# A helical minibinder against the protease inhibitor SIL-V1/SIL-V4

The target, protease inhibitor SIL-V1/SIL-V4 from *Streptomyces netropsis*: SLFAPSALVLTVGEGESAADSGVQRAVTLTCTPKASGTHPAARAACDQLRAVDGDFKALVTTKSDRVCTKEYRPIVITAEGVWDGHRVSYEHKFANPCMASDGKGVVFEF

The starting minibinder, 82 residues long: EKEVFVLVYKIMTAEEREVFYRRIIRGAEGNSIAFLRTMVEVFEQLLAEGDPSIDEEERRELREDLARLREELAKAERRAAQ

The two are predicted to dock like this:
């Protein structure tokens, strides 16, 4: 039998929201039957997603700001596609690139 | 790789597709050759497939967007050649 598909387009862009941003970088990530796509660390990304069963909210953490400035240059990350056959449409905004680097995990490191 | 982009595009509503187009075009100016080539290929495939869920107005917009992506790709290629 066929596995339920897990295939996503992931983007990073600058802006207030998915709707008000421009895509700076985009990759594909396919996790079934095995990890593939243009993501530079597809296996690691798929492993992280499997650990949380595709729950992007659980994957993306908000940490205490350490050495980041308070500069407001919002970064939006998005995931669009399917996970285990279910539609995924996810976005999250960080206040600036420094905070994004702490919070987005390997899945959005591209 | 373009196949995943096409899949994702096809599962979107018309409103989601409009946001997707706008974000791609907003991000196209000054973007990498790799990004621009991929987007050109995606838009070309969307136009070629004849998917009935994509109406004439949307196809017209895709053609305009494709022209913009090709222009930005040509600019990026010229910058790399300097």
């Amino acid at each position: 039998s066929l596995f339920a598909p897990s295939a996503l387009v992931l983007t990073v862009g600058e802006g207030e929201s998915a709707a008000d941003s421009g895509v700076q970088r985009a990759v594909t990530l396919t996790c079934t039957p095995k990890a593939s796509g243009t993501h530079p660390a597809a296996r690691a990304a798929c492993d992280q997603l499997r650990a949380v069963d595709g729950d992007f909210k659980a994957l993306v953490t908000t940490k205490s700001d350490r050495v980041c400035t308070k500069e407001y240059r919002p970064i939006v990350i998005t995931a669009e596609g399917v996970w285990d056959g279910h539609r995924v449409s996810y976005e999250h905004k960080f206040a600036n690139p420094c905070m994004a680097s702490d919070g987005k995990g390997v899945v959005f490191e591209f | 790789e373009k196949e995943v982009f096409v899949l994702v595009y096809k599962i979107m509503t018309a409103e989601e597709r409009e946001v997707f187009y706008r974000r791609i075009i907003r991000g196209a100016e000054g973007n990498s050759i790799a990004f621009l080539r991929t987007m050109v290929e995606v838009f070309e495939q969307l136009l070629a497939e004849g998917d009935p869920s994509i109406d004439e107005e949307e196809r017209r917009e895709l053609r305009e967007d494709l022209a913009r992506l090709r222009e930005e790709l040509a600019k990026a290629e010229r910058r790399a050649a300097q």

The site is a stretch of target strands with loops at its edges. Small side chains, including target Val9, Val23, Ala26 and Thr28, offer a surface to pack against, while target Glu80 and Arg87 add charge. Binder helix 1 lies against the strands, helix 2 forms hydrogen bonds along target Ala18 to Val23, and helix 3 reaches target Val23.

Each variant is ranked against the reference, meaning the best design so far, and all mutations are in the binder. The structures and the direction of every binding change come from computation, with no measurement to confirm them.

## Along helices 1 and 2

The first variant, p.Leu7Met, replaces a helix 1 leucine that only grazes target Ala7. The modelled interface improves, and this variant becomes the reference. Met7 makes similarly faint contact with target Val82, while binder Ile11 loses its backbone hydrogen bond to target Arg87. The contacts do not explain the gain.

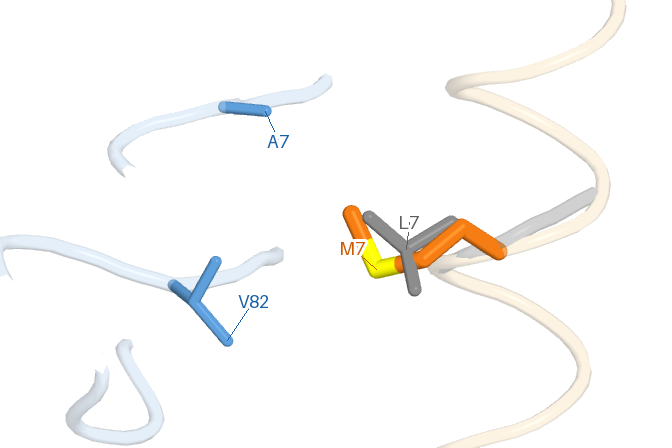
The p.Leu7Met mutation near target Ala7 and Val82, with the old side chain gray, the new one orange and target residues blue. Throughout, dashed lines are the polar contacts of just the one model drawn; a bond that most other predictions lack is treated as absent in the text.

On helix 2, p.Arg26His changes an arginine that hydrogen-bonds to the backbone of target Ala19. The calculation shows no real preference, so Arg26 stays. His26 has no stable contact with the target, which suggests that the arginine's bond is dispensable here.

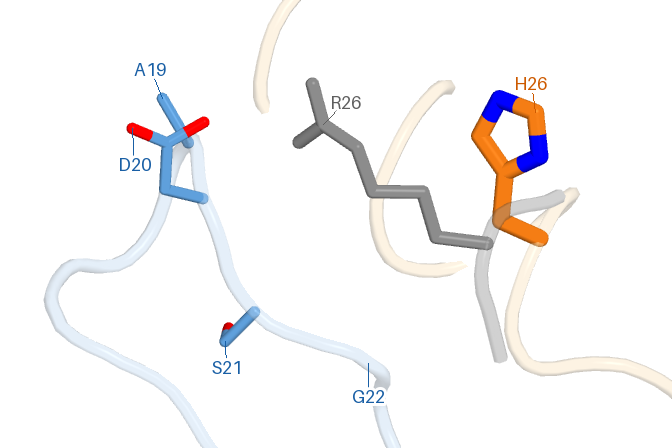
The p.Arg26His mutation beside target Ala19, Asp20, Ser21 and Gly22.

Next, p.Val4Ile enlarges a helix 1 valine resting against target Ala7. The modelled interface holds level, and the reference stands. Ile4 reaches both target Ala7 and Thr28, but contacts elsewhere come and go, perhaps cancelling any benefit.

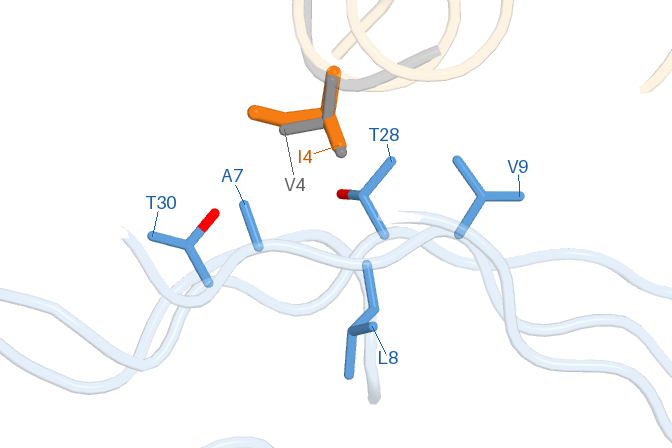
The p.Val4Ile mutation with target Ala7, Leu8, Val9, Thr28 and Thr30.

## The strand surface around target Ala26 and Thr28

One variant pairs p.Phe5Tyr with p.Met39Phe. Binder Phe5 lies against target Val9 and Thr28, while Met39, on helix 3, has no lasting target contact. The pair is favored by the calculation, and both mutations join Met7 in the reference.

Tyr5 keeps the old packing, adds target Ala26 and hydrogen-bonds to that residue's backbone. Phe39 also settles against target Ala26. An alanine leaves room for large rings and leaves its backbone accessible, which may explain the fit, although neither mutation can be credited alone.

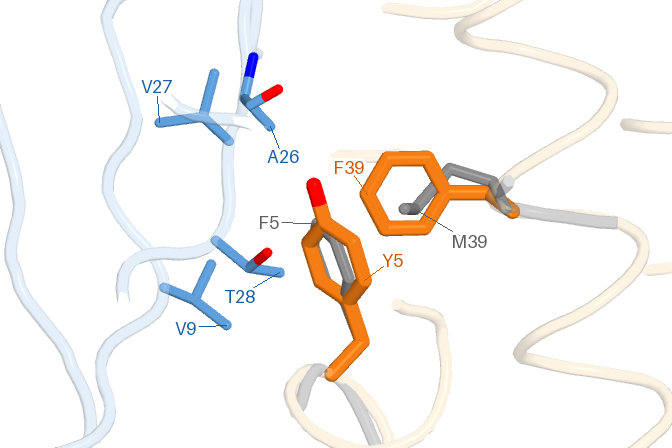
The p.Phe5Tyr and p.Met39Phe mutations with target Val9, Ala26, Val27 and Thr28.

The p.Val4Ile mutation returns on this reference, where Val4 touches target Ala7 and Thr28. Again the calculation is indifferent, and valine stays. Ile4 keeps only the contact with target Thr28. In neither setting does the extra carbon appear useful.

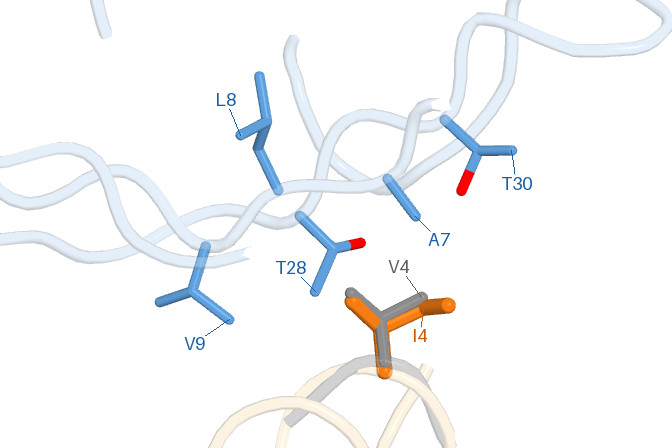
The p.Val4Ile mutation on the updated reference, near target Ala7, Val9 and Thr28.

Another variant combines p.Tyr5Phe with p.Glu16Trp. Binder Tyr5 contacts target Val9, Ala26 and Thr28 and makes its backbone hydrogen bond, while binder Glu16, on helix 2, forms a salt bridge with target Arg87. The modelled interface deteriorates, and neither mutation is kept.

The binder shifts, putting Phe5 against target Ala7, Leu8 and Thr28, and Trp16 against target Arg87 and Ser89. Packing may be a poor substitute for the hydrogen bond and the charge pair, but their separate costs are unknown.

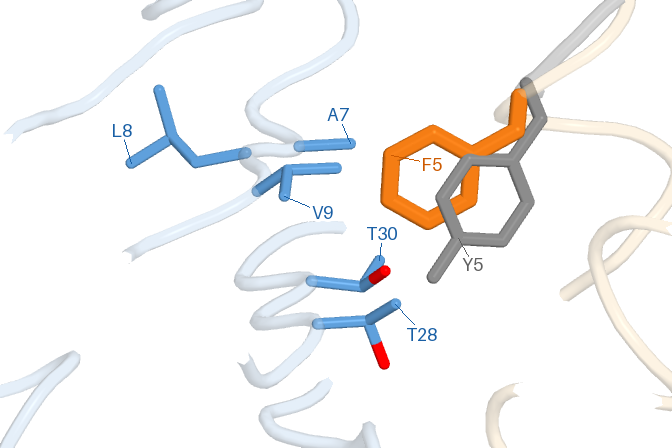
The p.Tyr5Phe mutation near target Ala7, Leu8 and Thr28, with the old binder overlaid on the new pose.

## The Asn31 loop and the surrounding helices

With p.Asn31Gly, a binder loop gives up the asparagine that hydrogen-bonds to the backbone of target Gln24. The modelled interface fares about as well as before, so the reference is unchanged. Gly31 makes no persistent target contact. A new salt bridge between binder Arg26 and target Asp20 may compensate, or the lost bond may simply matter little.

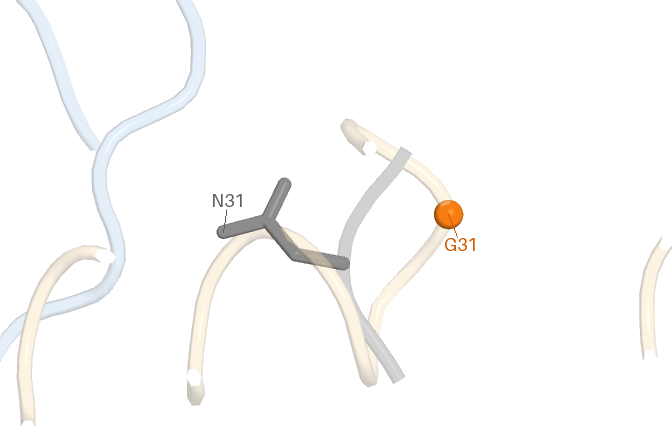
The p.Asn31Gly mutation, with the old binder overlaid on the new pose.

The next pairing is p.Val4Tyr and p.Arg23Thr. Binder Val4 touches target Ala7 and Thr28. Binder Arg23, on helix 2, hydrogen-bonds to target Thr11 and Ser21 and to the backbones of target Ala18 and Val23, also packing against those last two. The calculation rates the variant about equal to the reference, which remains in place.

The binder adopts a different pose, with Tyr4 on target Pro33 and Thr23 on target Val9 and Glu80. The tie probably reflects an alternative arrangement, so it says little about the arginine's worth in the original one.

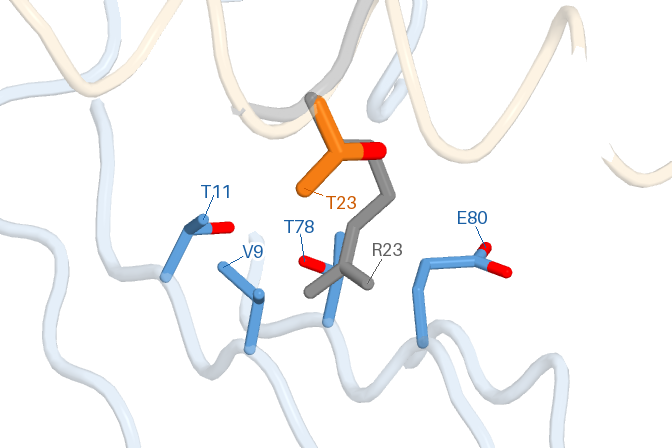
The p.Arg23Thr mutation near target Val9, Thr11, Thr78 and Glu80, with the old binder overlaid on the new pose.

In p.Val19Ala with p.Asn31Val, the residues replaced are a helix 2 valine touching target Ala19 and the asparagine bonded to target Gln24. This variant is strongly disfavored by the calculation and is set aside.

Binder Ala19 has no stable target contact, and Val31 leans on target Gln24 without the hydrogen bond. Helix 1 also loses packing against target Ala7, Val9 and Ala26. Since glycine is tolerated at position 31, the lost bond alone is an unlikely cause. Shortening Val19, introducing Val31 or combining the two could be responsible.

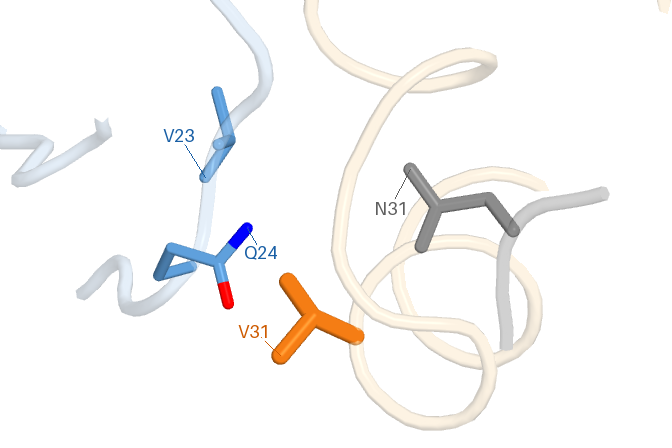
The p.Asn31Val mutation near target Val23 and Gln24, with the old binder overlaid on the new pose.

On helix 3, p.Phe35Tyr adds a hydroxyl to a ring that sits against target Val23. The modelled interface is essentially unchanged, and Phe35 remains. Tyr35 touches the same valine, so the shared ring probably does the work.

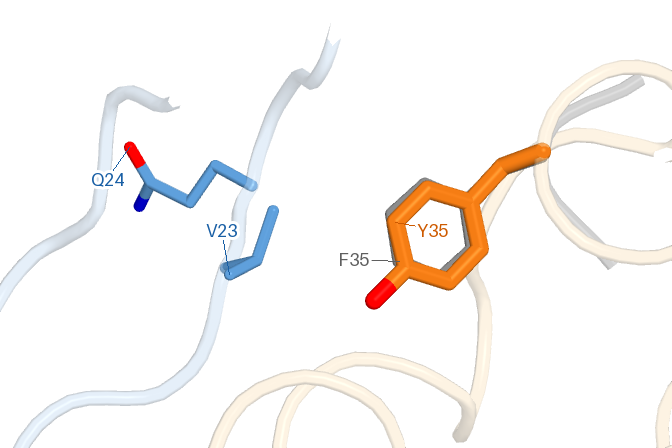
The p.Phe35Tyr mutation beside target Val23 and Gln24.

Two helix 2 arginines change together in p.Arg23Ser and p.Arg26His. Arg23 holds its network with target Thr11, Ala18, Ser21 and Val23, while binder Arg26 bonds to the backbones of target Ala19 and Ser21 and touches target Gly22. The modelled interface deteriorates slightly, so both arginines stay.

In a shifted pose, Ser23 only brushes target Val9, Thr11, Thr78 and Glu80, and His26 rests on target Ser21 and Val23. Shorter side chains presumably cannot sustain the network, though new contacts from binder Tyr5 to target Ala7 and Leu8 may soften the loss.

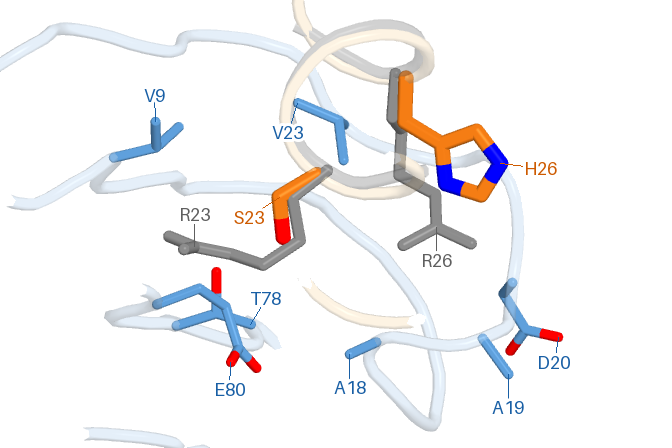
The p.Arg23Ser and p.Arg26His mutations near target Val9, Ala19, Val23 and Glu80, with the old binder overlaid on the new pose.

## The strand face and the rim of the interface

Back on helix 1, p.Val8Leu lengthens a side chain that meets target Val9 and Glu80. The calculation disfavors it, and Val8 is retained. Leu8 has the same partners, but binder Tyr5 loses its packing with target Ala26, as does binder Ile24 with target Val23. The added bulk may keep the binder from seating as closely.

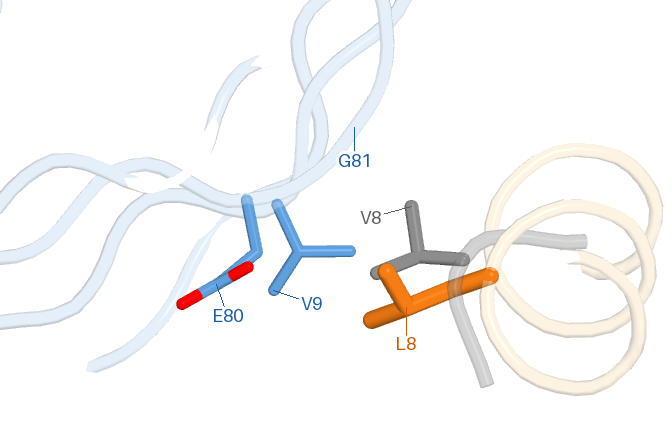
The p.Val8Leu mutation with target Val9, Glu80 and Gly81.

The p.Tyr21Arg mutation alters a helix 2 tyrosine with no regular target contact. The modelled interface improves, making this the new reference. Arg21 does not hold on to the target either, although its binder neighbor Arg22 gains a hydrogen bond to the backbone of target Ala19. Other contacts are lost, so the effect is probably indirect and its cause is uncertain.

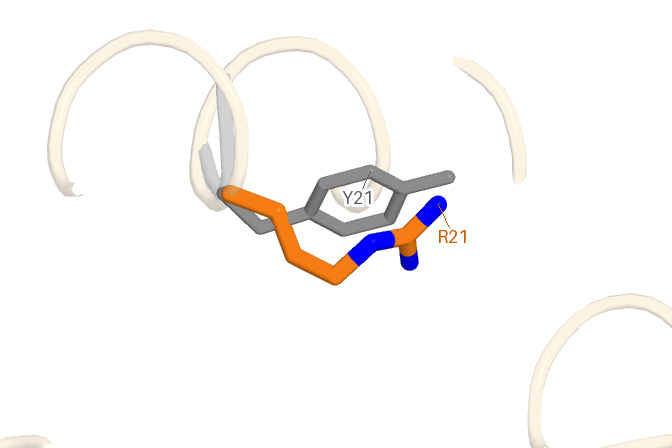
The p.Tyr21Arg mutation on the binder.

Now p.Asn31Val appears alone, again replacing the asparagine bonded to the backbone of target Gln24. It is neither favored nor disfavored by the calculation, and Asn31 stays. The pose shifts, bringing Val31 against target Ala26. This points toward p.Val19Ala, alone or in combination, as the source of the earlier large loss, though the two variants start from different references.

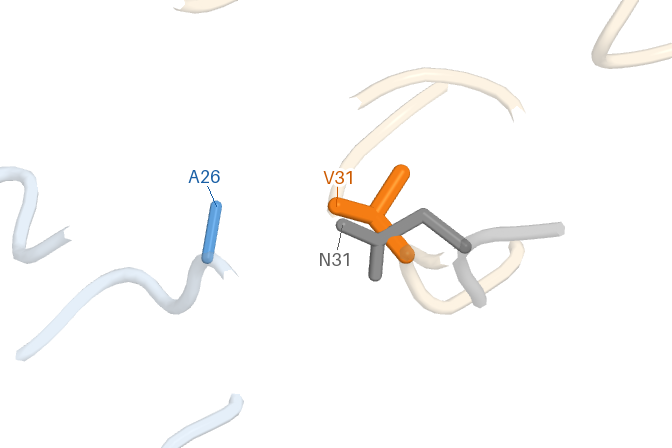
The p.Asn31Val mutation near target Ala26, with the old binder overlaid on the new pose.

## The whole interface

The best design in the series carries p.Phe5Tyr, p.Leu7Met, p.Tyr21Arg and p.Met39Phe, and the calculation favors it over the start by a wide margin. Its interface is predicted with confidence.

Its sequence: EKEVYVMVYKIMTAEEREVFRRRIIRGAEGNSIAFLRTFVEVFEQLLAEGDPSIDEEERRELREDLARLREELAKAERRAAQ

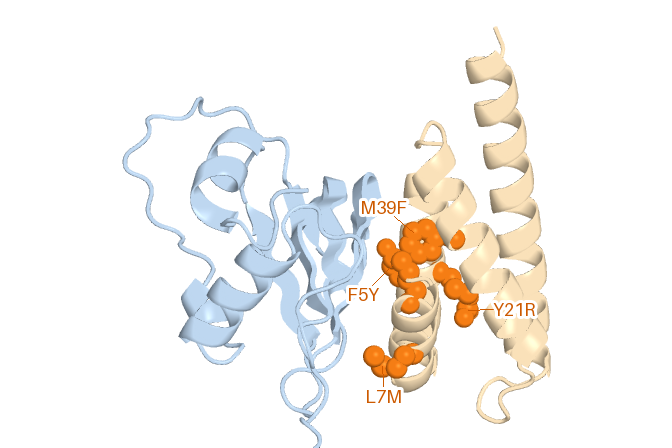
The final complex, with the target pale blue, the binder pale orange and side chains that differ from the start as orange spheres.

On the target's strands, the predictions favor aromatic rings alongside compact aliphatic side chains. Binder Tyr5 and Phe39, favored as a pair, cover target Ala26, and the tyrosine hydrogen-bonds to the backbones of target Ala26 and Val27. Valine is preferred to leucine at binder position 8. Position 4 accepts valine or isoleucine, and position 35 phenylalanine or tyrosine.

Along helix 2, the favored model pairs acidic Glu16 with target Arg87, sets hydrophobic Val19 against target Ala19, and uses the long Arg23 to reach target Thr11, Ala18 and Ser21. None of these binder positions is varied alone, and a different pose does about as well without Arg23. Binder Met7 and Arg21 are each favored despite little or no target contact, while positions 26 and 31 tolerate the single mutations tried.

The predictions argue against extra bulk at binder position 8, against giving up the Tyr5 hydroxyl and the Glu16 charge together, and mildly against shortening both Arg23 and Arg26. They weigh most heavily against combining alanine at position 19 with valine at position 31.